Q: The target is a YCII-related domain-containing protein from unclassified Elusimicrobiota.

Target sequence: MVYVITMKMKEGKTFEPGVIQRHVEHLRSLDDNGRLVVCGPFKDGKGGMVVLRAQSQEEAEGMAKQDPFVAEGFEDYEVRELVAANRNNNYLLDSKQA

Starting nanobody, numbered sequentially along the chain: QVQLVESGGGLVQAGGSLRLSCAASGYTSNIVWMGWFRQAPGKEREGVAAMFLIVDRPLYADSVKGRFTISRDKGKNTVYLQMDSLKPEDTATYYCAAERLTTDSGKAVHWGQGTQVTVSS

A: All structures and binding outcomes here come from prediction, not measurement.

Q: The first design changes the binder's Ile54 to Glu and Val109 to Phe. Ile54 grazes target Lys43, and Val109 rests on target Pro17. Is affinity expected to increase?

A: No, a large decrease is expected. No reliable pose emerges, so contacts cannot tell us which change is responsible.

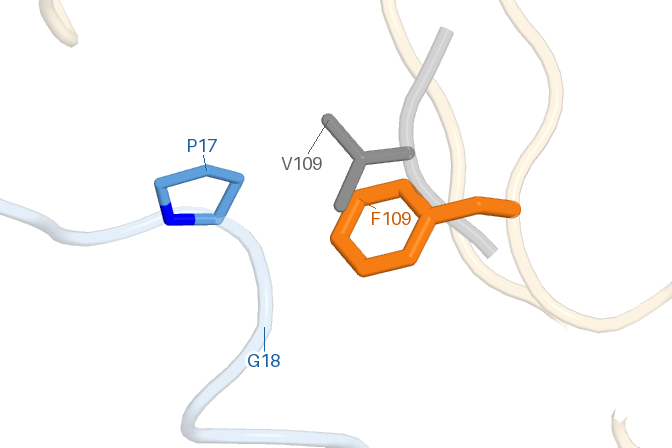
Val109 to Phe near target Pro17 and Gly18, with the old side chain gray, the new one orange and target residues blue. Each close-up shows one of several predicted models, with close polar atoms joined by dashes; the text counts only contacts that most of the models share.

Q: Leu59, in CDR2, lies against target Phe15, and Leu101, in CDR3, covers target Ile20, Gln21 and Val24. Does changing Leu59 to Gln and Leu101 to Lys improve binding, or is it a liability?

A: It's a serious predicted liability, with an uncertain pose. Polar groups probably suit these largely hydrophobic patches poorly.

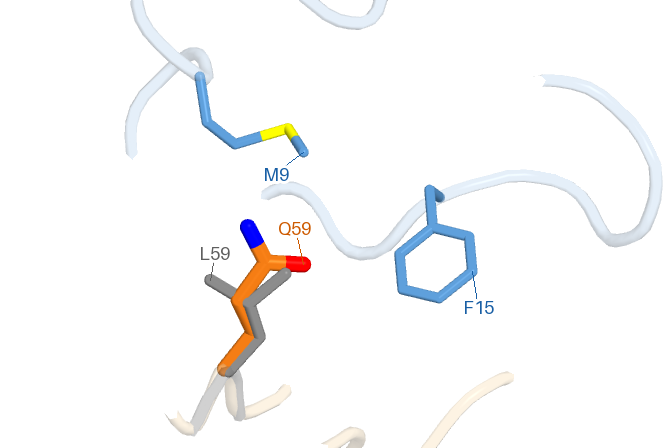
Leu59 to Gln, overlaid on the earlier pose, near target Met9 and Phe15.

Q: Take Leu59 to Val, beside target Phe15, with Arg100 to Asn, where the arginine brushes target Gln21. Stronger or weaker?

A: Much weaker in the prediction, and the binder cannot be placed reliably. Valine may be too short to reach Phe15, though Asn100 could also contribute.

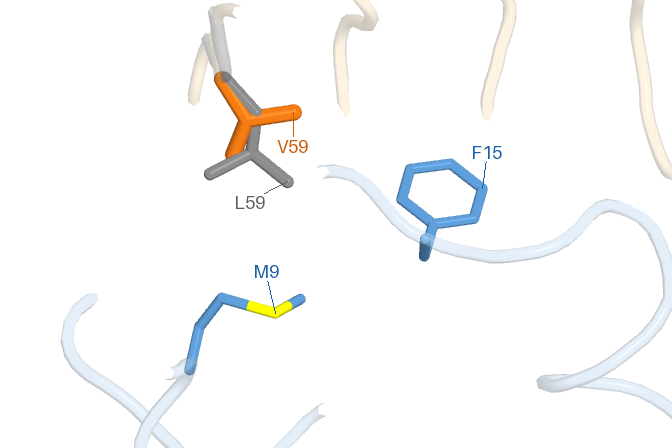
Leu59 to Val, overlaid on the earlier pose, near target Met9 and Phe15.

Q: Would Arg100 to Ser, by target Gln21, and Leu101 to Ile, on the target's Ile20 to Val24 helix, be a step backward?

A: Yes, predicted binding worsens sharply, with no dependable pose. Isoleucine branches closer to the backbone and may fit differently, or the arginine may matter more than its light contact suggests.

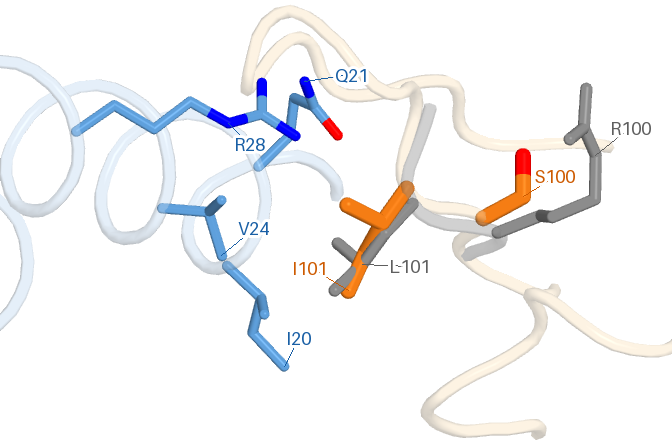
Arg100 to Ser and Leu101 to Ile, overlaid on the earlier pose, near target Ile20, Gln21, Val24 and Arg28.

Q: The binder's Ala50 and Leu59 both touch target Phe15. Is binding gained or reduced with Ala50 to Lys and Leu59 to Tyr?

A: Greatly reduced, by prediction. The pose is unresolved, but two larger side chains, one charged, could crowd Phe15.

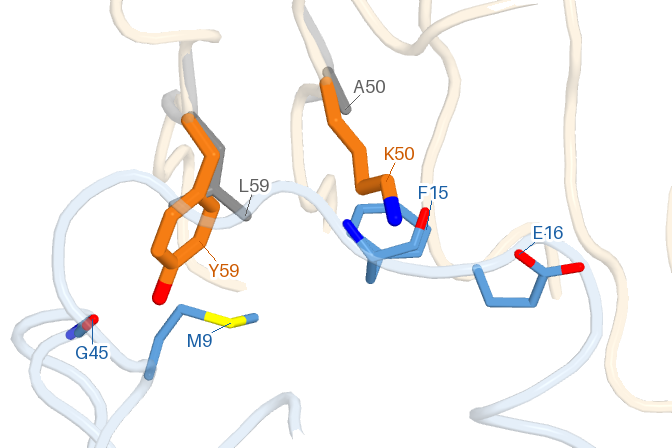
Ala50 to Lys and Leu59 to Tyr, overlaid on the earlier pose, near target Met9, Phe15, Glu16 and Gly45.

Q: Next come Ala50 to Leu, again at target Phe15, and Thr103 to Ser, where the threonine just reaches target Arg28. Should affinity rise?

A: No, a decrease is expected, and the pose is doubtful. Position 50 may have little room even for an uncharged replacement, although Ser103 could share the blame.

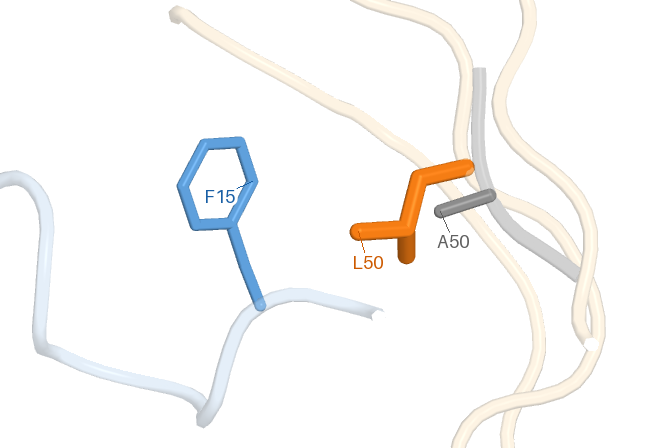
Ala50 to Leu near target Phe15.

Q: Do Leu59 to Gly and Val109 to Pro, replacing residues that meet target Phe15 and Pro17 respectively, help or hurt?

A: They're predicted to hurt badly, leaving no trustworthy pose. Glycine removes the packing side chain, and proline may distort CDR3. The starting nanobody remains the best design so far.

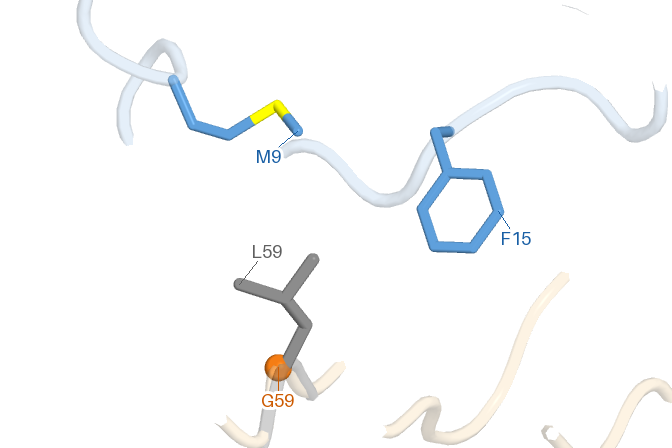
Leu59 to Gly, overlaid on the earlier pose, near target Met9 and Phe15.

Q: Trp33, in CDR1, contacts target Phe15 and Pro17. Arg57, in CDR2, leans on target Gly45 and hydrogen-bonds to its backbone. With Trp33 to Tyr and Arg57 to Lys, is binding stronger or weaker?

A: Stronger, as predicted, and both changes carry forward. Tyr33 packs against target Phe15 and Ile20 and hydrogen-bonds to the backbone of Thr14 and Phe15. Lys57 still touches Gly45 but lacks the hydrogen bond.

The binder's Arg45 and Lys65 form salt bridges with target Glu16 and Glu11 respectively, and its Glu99 bonds to Ile20's backbone, while its Ala50 and Phe52 leave Phe15. Tyrosine's hydroxyl plausibly anchors the target loop, but neither change appears alone.

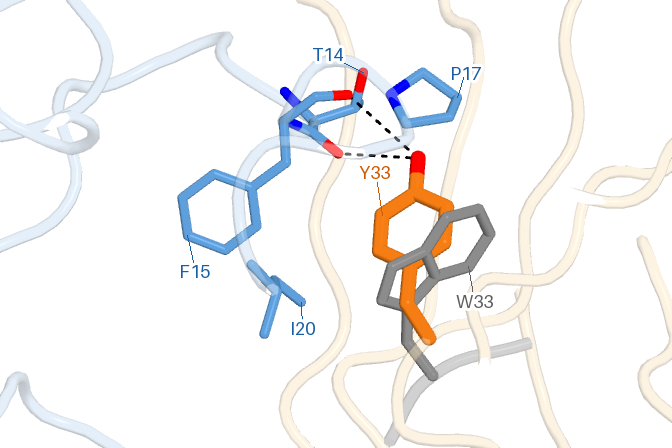
Trp33 to Tyr near target Thr14, Phe15, Pro17 and Ile20.

Q: In CDR3, Ala108 touches target Gln21 and Val109 touches target Pro17. Would Ala108 to Gly with Val109 to Tyr set the binder back?

A: No, it's a predicted step forward and becomes the best design so far. Tyr109 lies on Pro17, Gly108 has no lasting contact, and Glu99 loses its bond to target Ile20. Aromatic rings often pack well on proline, yet the earlier Phe109 design fared badly, so the hydroxyl or the accompanying changes may matter.

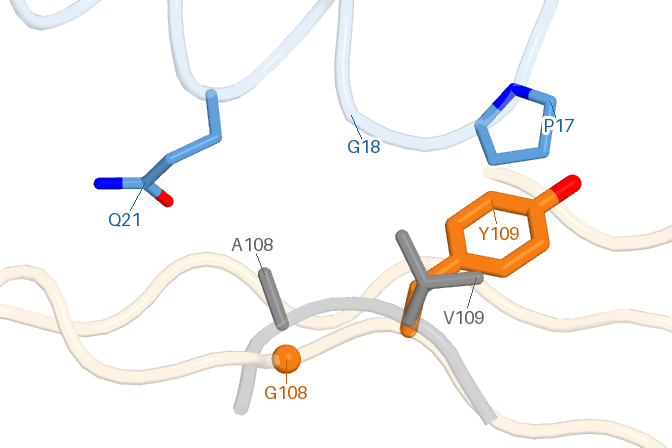
Ala108 to Gly and Val109 to Tyr near target Pro17, Gly18 and Gln21.

Q: Tyr33 bonds to target Phe15's backbone and packs on Phe15 and Ile20, while Phe52 contacts target Ile20 and Pro41. Is binding gained or reduced with Tyr33 to Trp and Phe52 to Asp?

A: Predicted binding is heavily reduced. Trp33 spreads over target Phe15, Glu16, Pro17 and Ile20 without the hydrogen bond, and Asp52 sits against Phe15. Losing that bond and pressing a charge against a hydrophobic ring could both be costly.

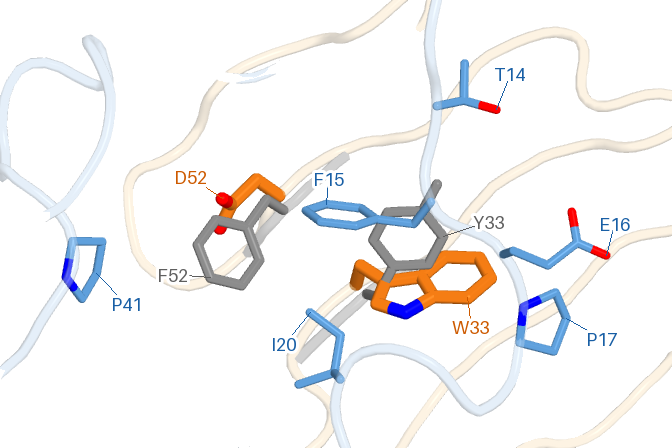
Tyr33 to Trp and Phe52 to Asp near target Thr14 to Pro17, Ile20 and Pro41.

Q: Lys57 rests on target Gly45, and Tyr109 on target Pro17. Are Lys57 to Trp and Tyr109 to Lys expected to raise affinity?

A: No, a steep drop is expected. Trp57 reaches target Met9, Gly45, Lys46 and Gly47 and bonds to Gly45's backbone, while Lys109 touches Pro17 and Gly18. However, the binder's Val55 leaves Gly45, and its Asp62 comes near target Glu11. That repulsion and the lost ring on Pro17 may outweigh the added contacts.

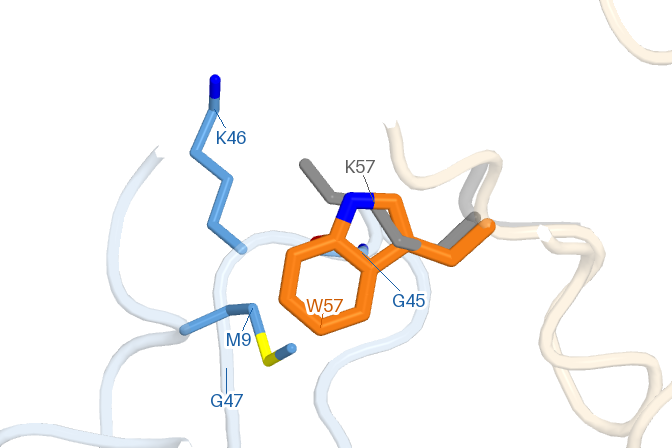
Lys57 to Trp near target Met9, Gly45, Lys46 and Gly47.

Q: Phe52 meets target Ile20 and Pro41, whereas Ala97, in CDR3, makes no steady contact. Are Phe52 to Met and Ala97 to Leu an improvement or a liability?

A: A predicted improvement, making this the best design so far. Met52 settles against target Phe15, Leu97 reaches Pro17, and Tyr109 extends to Gly18. The binder's Val32 and Glu99 stop packing on Ile20, and Leu101 leaves Gln21. Better hydrophobic cover of Phe15 and Pro17 probably compensates, though the credit cannot be divided.

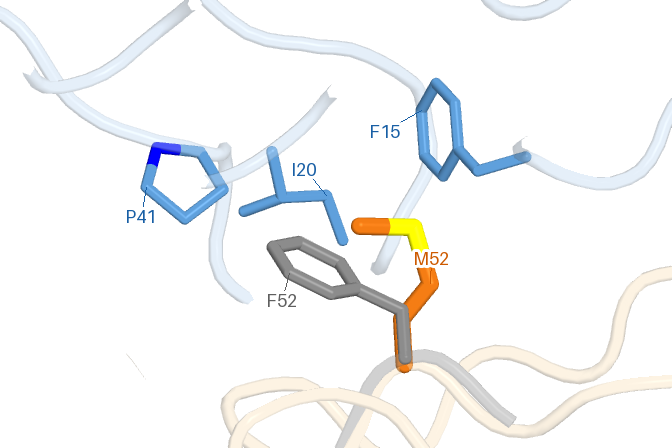
Phe52 to Met near target Phe15, Ile20 and Pro41.

Q: Val55 contacts target Pro41, Lys43 and Gly45, and Leu59 now contacts target Met9, Thr14 and Phe15. Stronger or weaker with Val55 to Phe and Leu59 to Ile?

A: Far weaker, by prediction. Phe55 keeps only Pro41, and Ile59 loses Phe15. Both are hydrophobic, so the likely problem is shape.

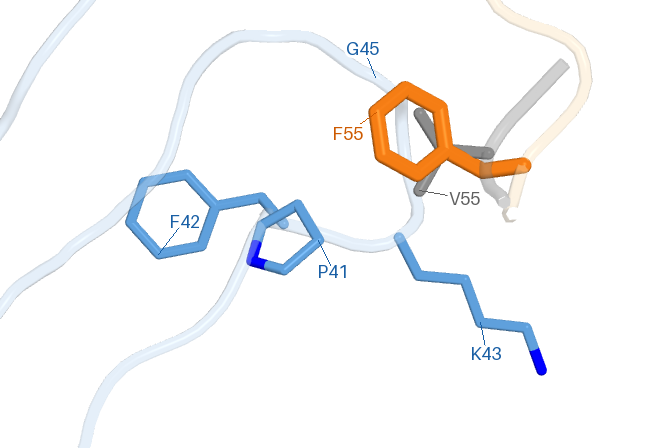
Val55 to Phe near target Pro41, Phe42, Lys43 and Gly45.

Q: Glu99 hydrogen-bonds to the backbone of target Gly18 and Gln21, and Thr102's backbone bonds to Gln21. Would Glu99 to Trp with Thr102 to Ser be a step backward?

A: Yes, a large predicted one, with no convincing pose. Glutamate probably accepts bonds from exposed backbone amides where the target helix begins, which tryptophan cannot do.

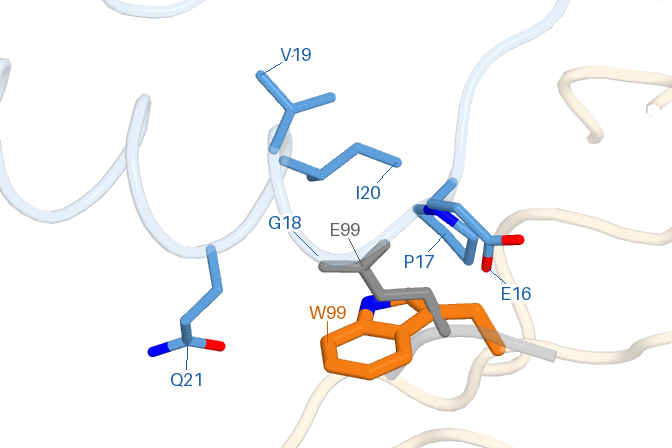
Glu99 to Trp near target Glu16 through Gln21.

Q: Val32, in CDR1, only skims target Ile20, and Leu97 sits on target Pro17. Is binding gained or reduced with Val32 to Leu and Leu97 to Ser?

A: Markedly reduced in the prediction, and the pose is uncertain. Serine would give up hydrophobic cover of Pro17, though Leu32 may also interfere.

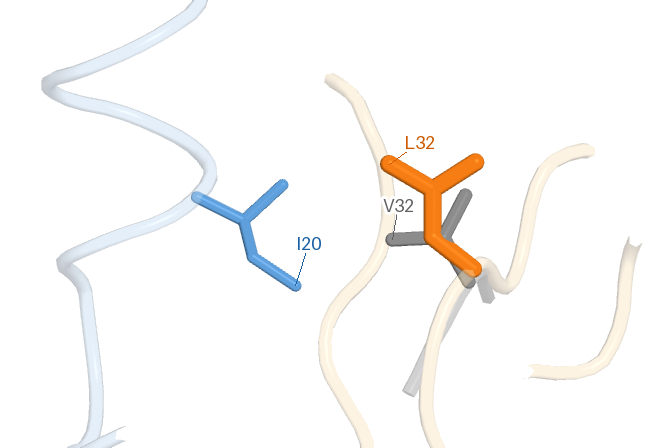
Val32 to Leu near target Ile20.

Q: Tyr33 holds target Phe15 and Ile20, and Glu99 bonds to target Gly18 and Gln21. Should Tyr33 to Ser with Glu99 to Asp increase affinity?

A: No, a decrease is expected. Ser33 loses Phe15 and only grazes Ile20, while Asp99 keeps just the Gly18 bond. The binder's Val32 regains Ile20, but both replacements seem too short despite retaining the hydroxyl and carboxylate.

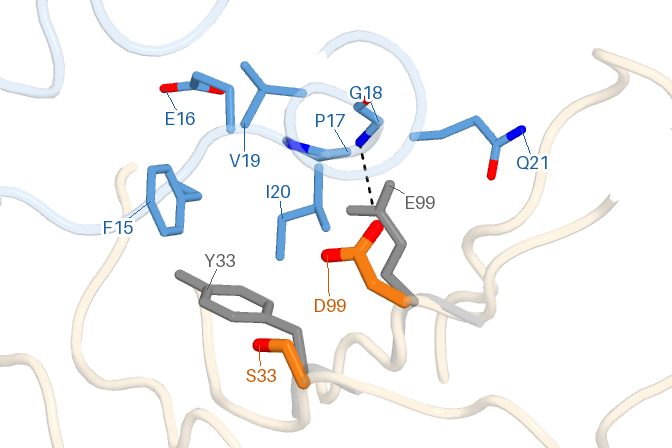
Tyr33 to Ser and Glu99 to Asp near target Phe15 through Gln21.

Q: Does Val32 to Leu, at the edge of target Ile20, help or hurt when paired with Leu59 to Tyr, on target Met9, Thr14 and Phe15?

A: The pair is predicted to hurt considerably. Leu32 still hardly meets Ile20, Tyr59 keeps only Met9, and the binder's Leu101 loses Ile20. The ring may not fit where leucine does.

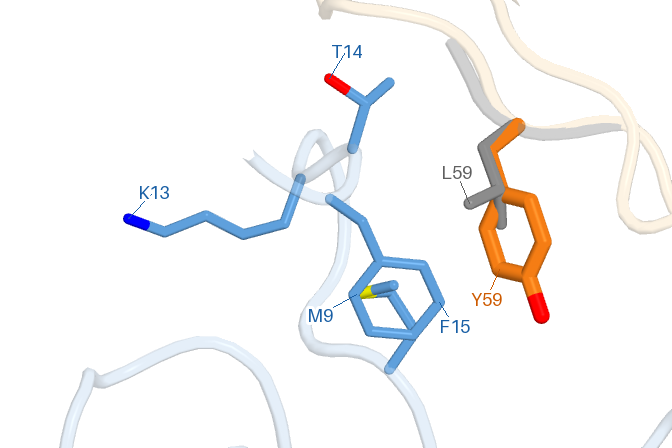
Leu59 to Tyr near target Met9, Lys13, Thr14 and Phe15.

Q: Consider Val32 to Leu, by target Ile20, with Thr102 to Ile, where threonine's backbone bonds to target Gln21. Stronger or weaker?

A: Much weaker, as predicted. Ile102 loses the bond and only brushes Gln21, while Leu32 adds nothing, although the binder's Ile54 gains a backbone bond to target Lys43. Leu101 again leaves Ile20, hinting that the shared Leu32 disturbs CDR3.

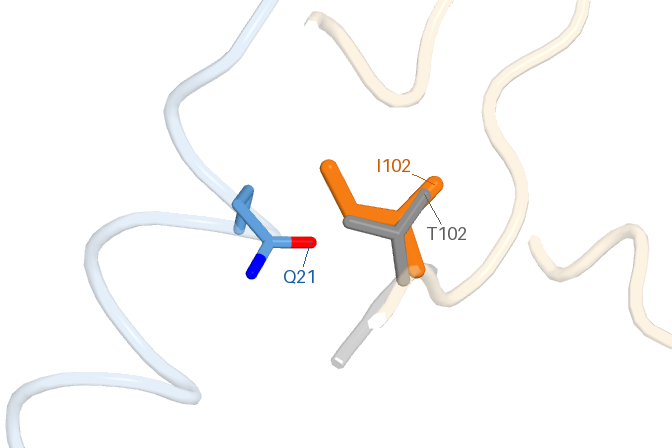
Thr102 to Ile near target Gln21.

Q: Which design is best overall?

A: The one combining Trp33 to Tyr, Phe52 to Met, Arg57 to Lys, Ala97 to Leu, Ala108 to Gly and Val109 to Tyr. It is predicted to bind far better than the start, with a confidently modelled interface.

Final sequence: QVQLVESGGGLVQAGGSLRLSCAASGYTSNIVYMGWFRQAPGKEREGVAAMMLIVDKPLYADSVKGRFTISRDKGKNTVYLQMDSLKPEDTATYYCLAERLTTDSGKGYHWGQGTQVTVSS

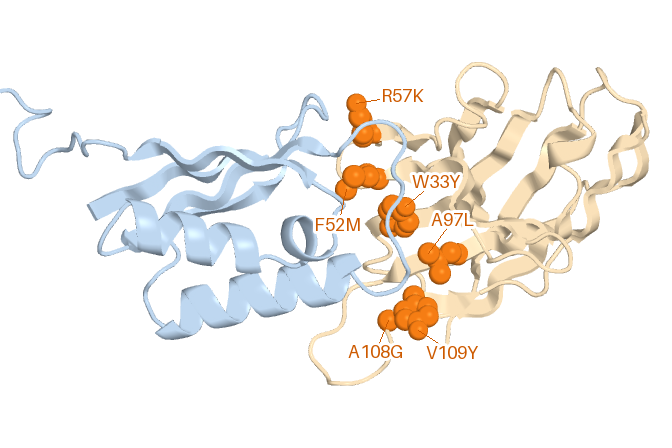
The final complex, with the target pale blue, the binder pale orange and side chains that differ from the start as orange spheres.

Q: What does this target want from a binder?

A: The predictions favor fitted hydrophobic cover of target Phe15 and Pro17. The binder's Tyr33, Met52 and Leu59 surround Phe15, with tyrosine also bonding to its backbone. Leu97, Tyr109 and framework Phe37 and Trp111 gather around Pro17.

At the target helix, they favor the reach of the binder's Glu99 for backbone bonds, Leu101 against Ile20 and Val24, and Thr102 bonding to Gln21. Elsewhere, compact Val55 and Lys57 meet target Gly45, and framework Lys65 pairs with target Glu11.

Changes always come in pairs, so individual lessons are inferences. Still, the predictions argue against replacing the binder's Leu59, Arg100 or Leu101, enlarging positions 32, 50 or 55, shortening 33 or 99, and putting charges against the target's hydrophobic patches.